A binder for this site has to cover greasy side chains while satisfying the charged and polar groups scattered among them. The target is AmmeMemoRadiSam system protein B from Thermococci, possibly just one domain of it, and the binder is a 113-residue nanobody.

Target sequence: MVIASTDMMHYGYAYGYMPFRARGDDLLGRIREWDFRVIQKILEFDYKGMFDEIRKMDHTMCGPGGVATAIVFSRLSGAVEAEVLHYTTSFEVSRSTDAIVGYVSIVMRKA

Starting nanobody: QVQLQESGGGLVQAGGSLRLSCAASGNIRSFNYMGWYRQAPGKEREFVAAIYSIGFPYYADSVKGRFTISRDNAKNTVYLQMNSLKPEDTAVYYCASGGTRYWGQGTQVTVSS

Backbone model:
Amino acid sequence: MVIASTDMMHYGYAYGYMPFRARGDDLLGRIREWDFRVIQKILEFDYKGMFDEIRKMDHTMCGPGGVATAIVFSRLSGAVEAEVLHYTTSFEVSRSTDAIVGYVSIVMRKA
Amino acid sequence: QVQLQESGGGLVQAGGSLRLSCAASGNIRSFNYMGWYRQAPGKEREFVAAIYSIGFPYYADSVKGRFTISRDNAKNTVYLQMNSLKPEDTAVYYCASGGTRYWGQGTQVTVSS
Repeated sequence: MVIASTDMMHYGYAYGYMPFRARGDDLLGRIREWDFRVIQKILEFDYKGMFDEIRKMDHTMCGPGGVATAIVFSRLSGAVEAEVLHYTTSFEVSRSTDAIVGYVSIVMRKA
Repeated sequence: QVQLQESGGGLVQAGGSLRLSCAASGNIRSFNYMGWYRQAPGKEREFVAAIYSIGFPYYADSVKGRFTISRDNAKNTVYLQMNSLKPEDTAVYYCASGGTRYWGQGTQVTVSS
């Protein structure tokens, strides 16, 4: 069993990254959708597709090389299933929309 | 083992609607995501929609706003409501689980102009 956790999108003026604008709850939903473009590739064990999405989106995910290593290591260790354990944003604590960071934990395991 | 069975495919005119079902049986974990993929003749399989154990749905851009994925955990069944269908949606639709570990046999959706 391999668990990968990483910071995803870094949204807002503080980060110089606002690929879209939205208000309130719609903003958090848009951020989650943006992150899940990348997360879906990870769940498919598709690290090349993950890098392709990151490049296309100019995504601000932390440590994509480390996540790619986790994917490869998990596959070599016999992993065949992947699932999101948890997804949240810094908004849950800070309540600020000026700087929002997404966070994900993913499990990769044998059947 | 996990077995996935799709149903609900068929022939429909453009602008119409279909609802696909995917029933899961066997040793399936409730936190695994379930999703739909499709494959048109001569094309690669492409992602359509997923619903994750955390309750969040996610859609490919080509279907967002027209398709809705939902889940009945008591029945281990996932549904794909397809509205405003276009000829370009014509494909065999496959249900998947366990990150893509398990696949159904597919159900044909044909959208006529």

Numbering runs sequentially along each chain, without antibody conventions. On the target, a helical face presents Phe36 and Leu43 amid Glu33, Arg37, Gln40 and Glu44, while the neighbouring strands offer Val80 and Val84 alongside Glu81, Glu83 and Arg109.

The structures and binding effects here are all computed estimates that would need confirming at the bench. Every replacement is in the nanobody, and each mutant is compared with the baseline, the best design up to that point.

Problem: Is predicted binding enhanced by A50M/I54L/G99N?

Solution: No, it is greatly diminished, and the baseline stays. Binder Ile54 in CDR2 rests against target Val84, while Ala50 only grazes target Gln40, and Gly99 in CDR3 skims Leu43, Glu44 and Ala82. Larger side chains at those two small positions may cause crowding, but the mutant cannot be placed reliably on the target, so its new contacts are unknown.

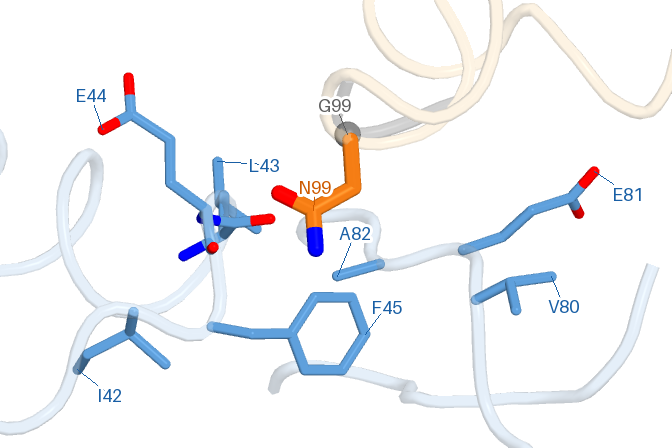
G99N near target Leu43, Glu44 and Ala82, with the old side chain gray, the new one orange and target residues blue. Only one of the repeated predictions is pictured each time, with dashes for its possible hydrogen bonds; the text goes by what most predictions agree on, which may be fewer bonds.

Problem: If I introduce I54T/G98P, does predicted binding go down?

Solution: Yes, it drops sharply, and no dependable complex emerges. Threonine puts a hydroxyl where binder Ile54 offers hydrocarbon to target Val84. Proline stiffens CDR3 where Gly98 passes target Val80, Glu81 and Ala82. Either could be responsible.

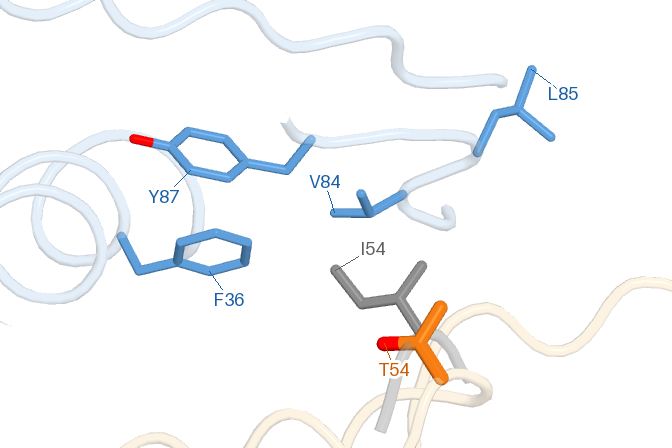
I54T with target Phe36, Val84 and Tyr87.

Problem: Relative to the baseline, would N32T/Y33F/Y58S be expected to raise or lower binding?

Solution: Lower it, most likely by a lot. Phenylalanine lacks the hydroxyl that binder Tyr33 can use to hydrogen-bond with target Gln40, and serine is probably too small to cover target Phe36, Arg37 and Gln40 as Tyr58 does. Binder Asn32 has only a faint contact with target Glu83 and Arg109 to lose. The mutant finds no convincing fit.

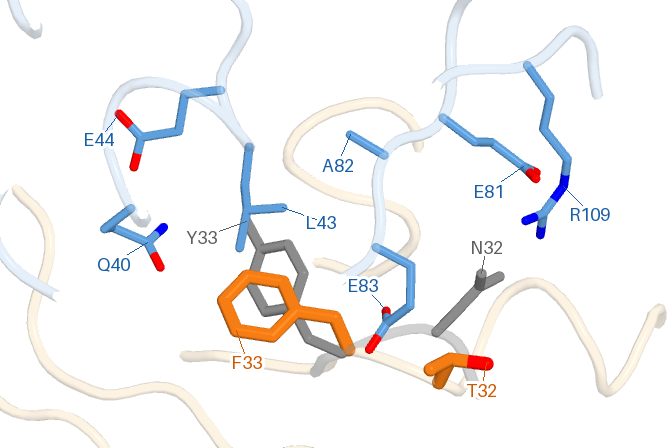
Y33F and N32T with target Gln40, Leu43, Glu83 and Arg109.

Problem: Does Y52R/Y58R/T100F reduce the nanobody's modelled hold on the target?

Solution: Yes, the hold is much reduced, and the placement becomes uncertain. Binder Tyr52 lies against target Phe36 and Leu43 and hydrogen-bonds to Gln40. Arginines here and at 58 plausibly put unwelcome charge on a hydrophobic patch next to target Arg37. T100F also adds bulk near target Glu44.

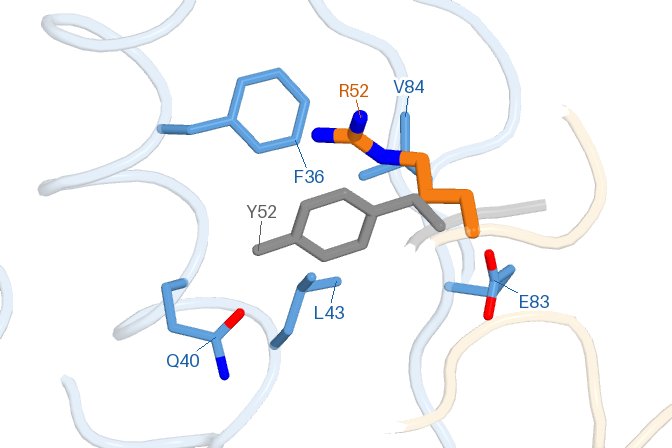
Y52R with target Phe36, Gln40 and Leu43.

Problem: Does N32R/S53R enhance computed binding?

Solution: No, it is heavily diminished. Binder Ser53 hydrogen-bonds to target Glu83 and Asn32 sits nearby, so salt bridges look possible, yet no trustworthy arrangement results. The arginines may be too long for the space, and one could be repelled by target Arg109.

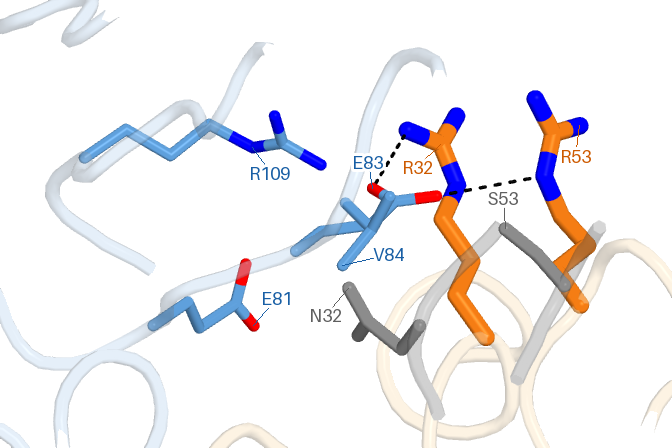
N32R and S53R with target Glu81, Glu83, Val84 and Arg109.

Problem: With G98Q/G99N, does predicted binding go down?

Solution: Yes, it falls steeply, leaving no well-defined complex. Both CDR3 glycines run close to target Ala82. Amide side chains may not fit there, or the loop may need backbone angles that come more easily to glycine.

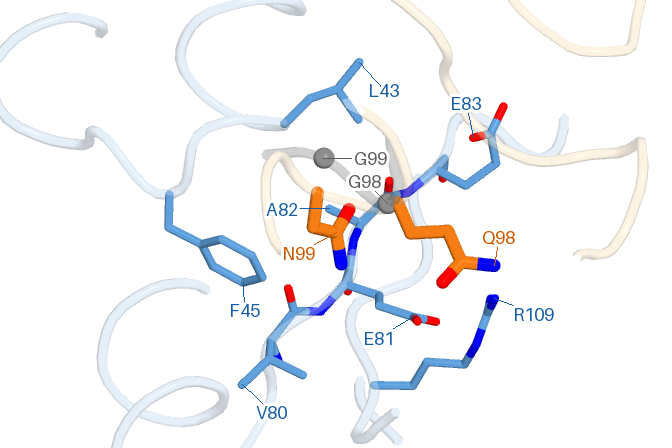
G98Q and G99N with target Leu43, Val80, Glu81 and Ala82.

Problem: Would S53I/Y58D be expected to raise or lower binding?

Solution: Lower it, and substantially. Isoleucine cannot reproduce binder Ser53's side-chain hydrogen bond to target Glu83. Aspartate at 58 might pair with target Arg37, but it would make a poor cover for Phe36. These remain inferences, since the mutant's position is unresolved.

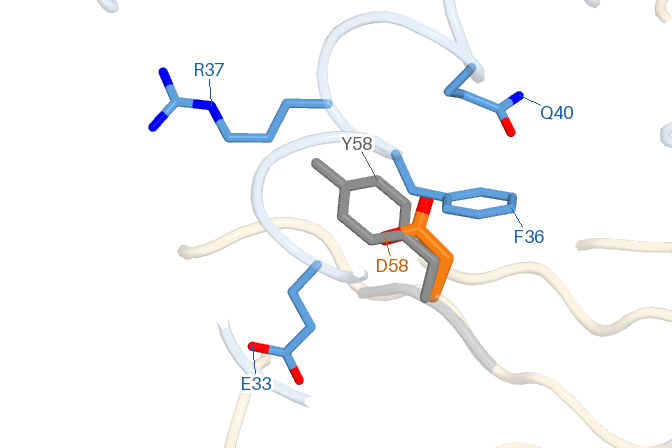
Y58D with target Glu33, Phe36, Arg37 and Gln40.

Problem: Does N32T/Y58W/Y102R weaken the predicted hold?

Solution: Yes, severely, with no credible docked structure. Tryptophan keeps binder position 58 aromatic but may be too broad for its place against target Phe36 and Arg37. The other replacements alter light contacts, Asn32 with target Glu83 and Arg109, and Tyr102 with Glu81 and Ala111, and could matter just as much.

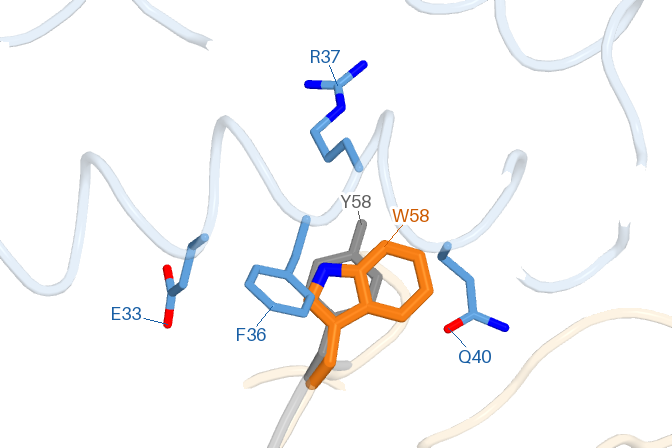
Y58W with target Phe36, Arg37 and Gln40.

Problem: Is modelled binding enhanced by N32H/Y102K?

Solution: No, it is far weaker, and the nanobody has no settled position. Both original residues only brush the target, near Glu83 and Glu81 respectively, so the contacts do little to explain the loss. Light contact evidently does not guarantee freedom to substitute.

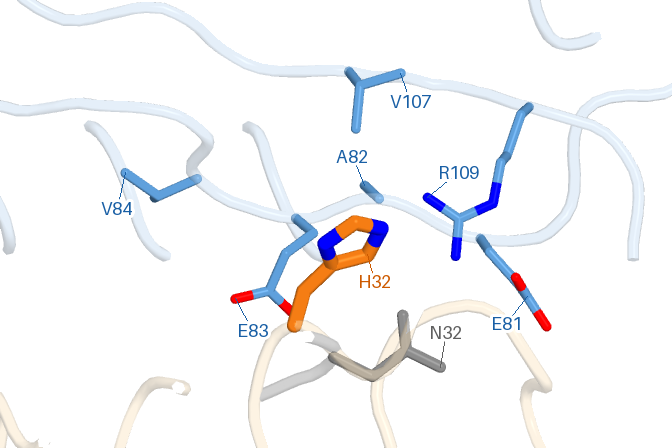
N32H with target Glu81, Glu83 and Arg109.

Problem: If I make N32W/S53R/I54V, does computed binding go down?

Solution: Yes, a long way, and no reliable fit is found. Two bulky side chains arrive near target Glu83, displacing binder Ser53's hydroxyl, while valine shortens the side chain reaching target Val84. Crowding along this strand is one plausible reading.

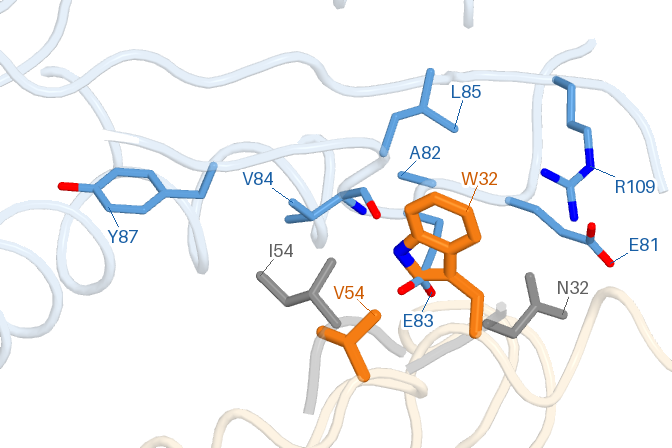
N32W and I54V with target Glu83, Val84 and Arg109.

Problem: Against the baseline, would Y58L/R101H be expected to raise or lower binding?

Solution: Raise it, most likely, and this mutant becomes the baseline. Binder Leu58 lies against target Phe36, Arg37 and Gln40, just as tyrosine does, so an aromatic ring is not required. His101 in CDR3 keeps arginine's contact with target Val80. Compact leucine may fit the helix better, or mostly neutral histidine may suit valine better, but the unchanged partners cannot tell us which.

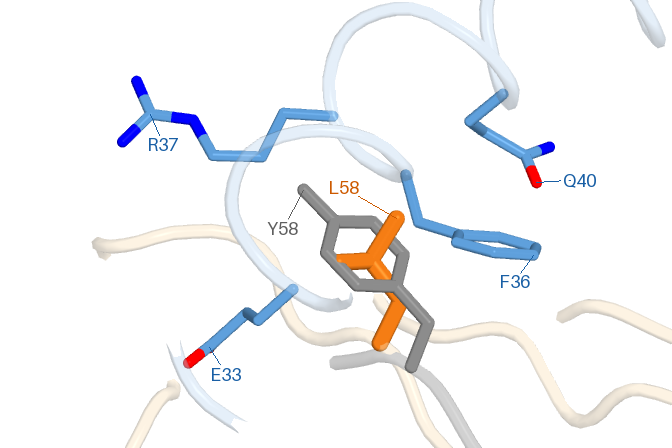
Y58L with target Glu33, Phe36, Arg37 and Gln40.

Problem: Does R29I/Y52F loosen the modelled hold?

Solution: Yes, it is much looser, and the binding geometry is left in doubt. Phenylalanine keeps the ring of binder Tyr52 but drops the hydroxyl available to target Gln40. Isoleucine removes the like-charge pairing of binder Arg29 with target Arg109, but may also sacrifice their close contact. Any relief from repulsion seems outweighed.

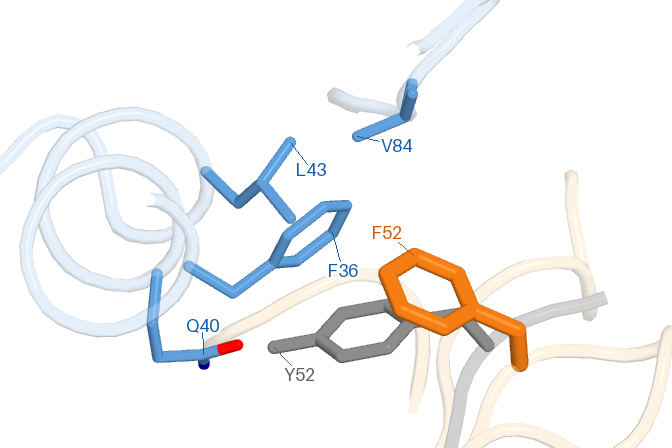
Y52F with target Phe36, Gln40 and Leu43.

Problem: Is predicted binding enhanced by F31L/F56Y/P57L?

Solution: Yes, it is enhanced, and all three replacements join Y58L/R101H in the baseline. Binder Tyr56 meets target Arg32 and Phe36 as phenylalanine does, and positions 31 and 57 make no lasting target contact before or after.

The differences appear elsewhere. Binder Ser53 gains a hydrogen bond to the backbone of target Val84, Ile54 settles against that valine and Tyr33 against Leu43, although Leu58 slips away from Gln40. Removing the proline may let CDR2 adjust, but no single replacement can be credited.

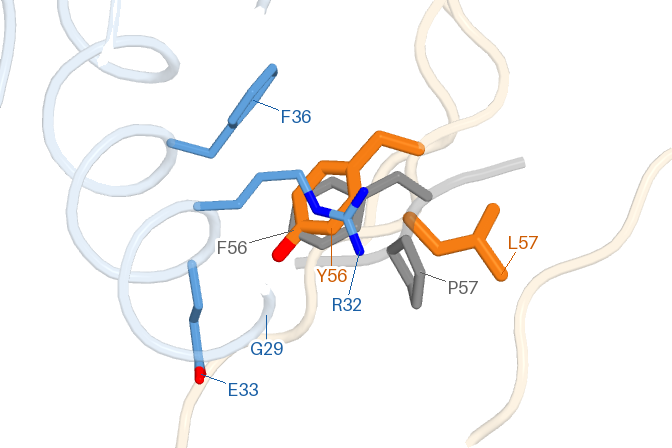
F56Y and P57L with target Arg32, Glu33 and Phe36.

Problem: If I add S30R/G99A, does predicted binding go down?

Solution: No, it holds about steady, and the baseline is kept. At binder position 30, a hydrogen bond to target Glu81 becomes a salt bridge, and arginine also bonds to the backbone of Lys110. Ala99 sits more snugly against target Leu43 and Ala82, and binder Gly98 gains a backbone hydrogen bond with Ala82. However, Arg30 brings positive charge near target Arg109, and binder Arg29 stops resting against that residue. The gains and costs may cancel.

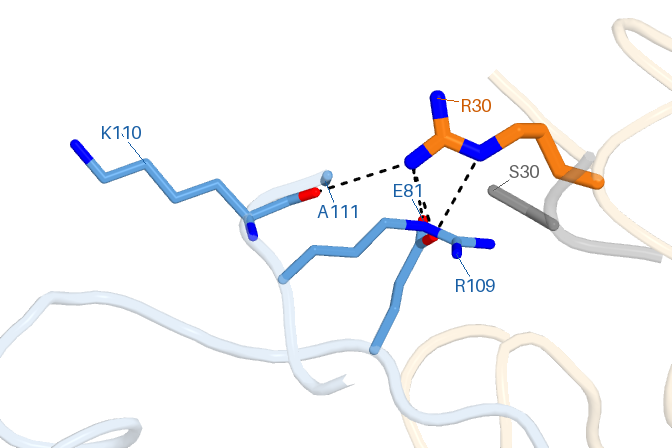
S30R with target Glu81, Arg109 and Lys110.

Problem: Would S30I/Y56W/Y102I be expected to raise or lower binding?

Solution: Lower it, most likely by a wide margin. In the current baseline, binder Ser30 and Tyr102 both hydrogen-bond to target Glu81. Ile30 hardly reaches it and Ile102 has no steady contact, which probably leaves the carboxylate poorly partnered. Trp56 still meets target Arg32 and Phe36, but binder Ser53 loses its bond to the Val84 backbone, and Asp61 its salt bridge with target Arg37.

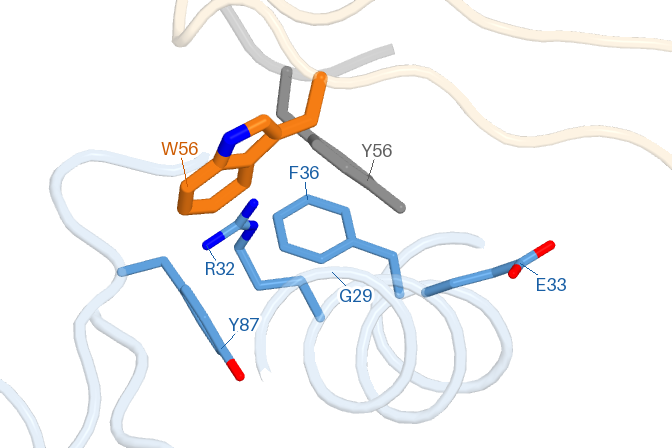
Y56W with target Arg32, Glu33 and Phe36.

Problem: Does Y52L/Y102K reduce the computed hold?

Solution: Yes, considerably, and the complex cannot be modelled with assurance. Leucine at binder position 52 could touch target Phe36 and Leu43, but its side chain cannot hydrogen-bond to Gln40. Lysine at 102 complements target Glu81 in charge, yet may be a poor stand-in for tyrosine's ring and hydroxyl.

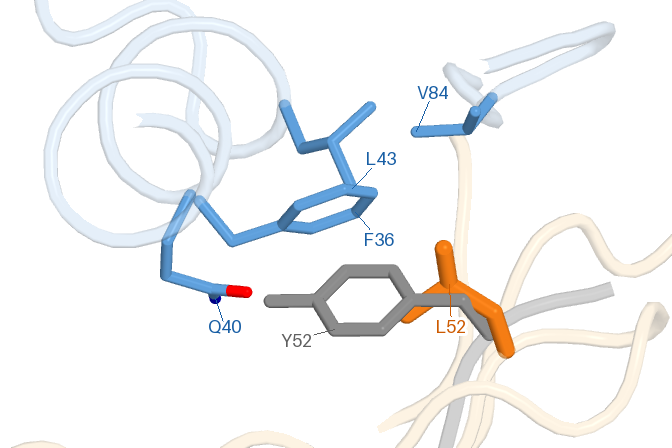
Y52L with target Phe36, Gln40 and Leu43.

Problem: Does R29G/Y52E/S53R enhance predicted binding?

Solution: No, it is greatly diminished, without a believable bound structure. Glycine removes the binder side chain lying along target Arg109, glutamate puts charge beside target Phe36 and Leu43, and arginine replaces the small serine that bonds to the Val84 backbone. Any of these could contribute.

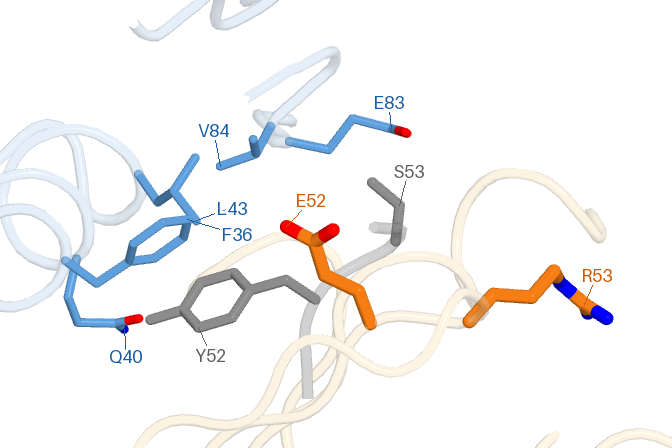
Y52E and S53R with target Phe36, Gln40, Glu83 and Val84.

The best design overall carries F31L/F56Y/P57L/Y58L/R101H. It is predicted to bind far better than the starting nanobody, with a confidently modelled interface.

Final nanobody: QVQLQESGGGLVQAGGSLRLSCAASGNIRSLNYMGWYRQAPGKEREFVAAIYSIGYLLYADSVKGRFTISRDNAKNTVYLQMNSLKPEDTAVYYCASGGTHYWGQGTQVTVSS

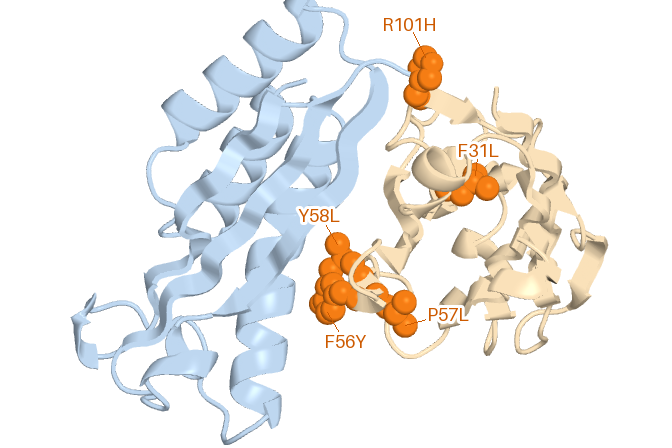
The whole final complex, with the target pale blue, the binder pale orange and side chains that differ from the start as orange spheres.

So what does this target want? On its helical face, the predictions favor hydrophobic cover combined with well-placed hydroxyls. Binder Tyr33 and Tyr52 touch target Leu43 and hydrogen-bond to Gln40, which also receives framework Tyr37 and Phe47. Target Phe36 is surrounded by binder Tyr52, Ile54, Tyr56 and Leu58. At the rim, binder Asp61 pairs with target Arg37, and Lys64 with Glu33.

Along the strands, the predictions favor neutral hydrogen-bonding side chains: binder Ser30 and Tyr102 for target Glu81, Asn32 for Glu83, and Ser53 for the Val84 backbone. Binder Ile54 and His101 cover target Val84 and Val80, and position 99 seems best kept small, as glycine or alanine.

They disfavor charge at binder positions 52 and 58, bulk at 53 and 98, and stripping Glu81 of its polar partners. Every mutant replacing binder Asn32, Tyr52, Ser53, Ile54 or Tyr102 fares far worse in the predictions. Because the replacements always come in groups, these are patterns rather than isolated effects, but they argue for preserving the polar network and exploring modest changes around it.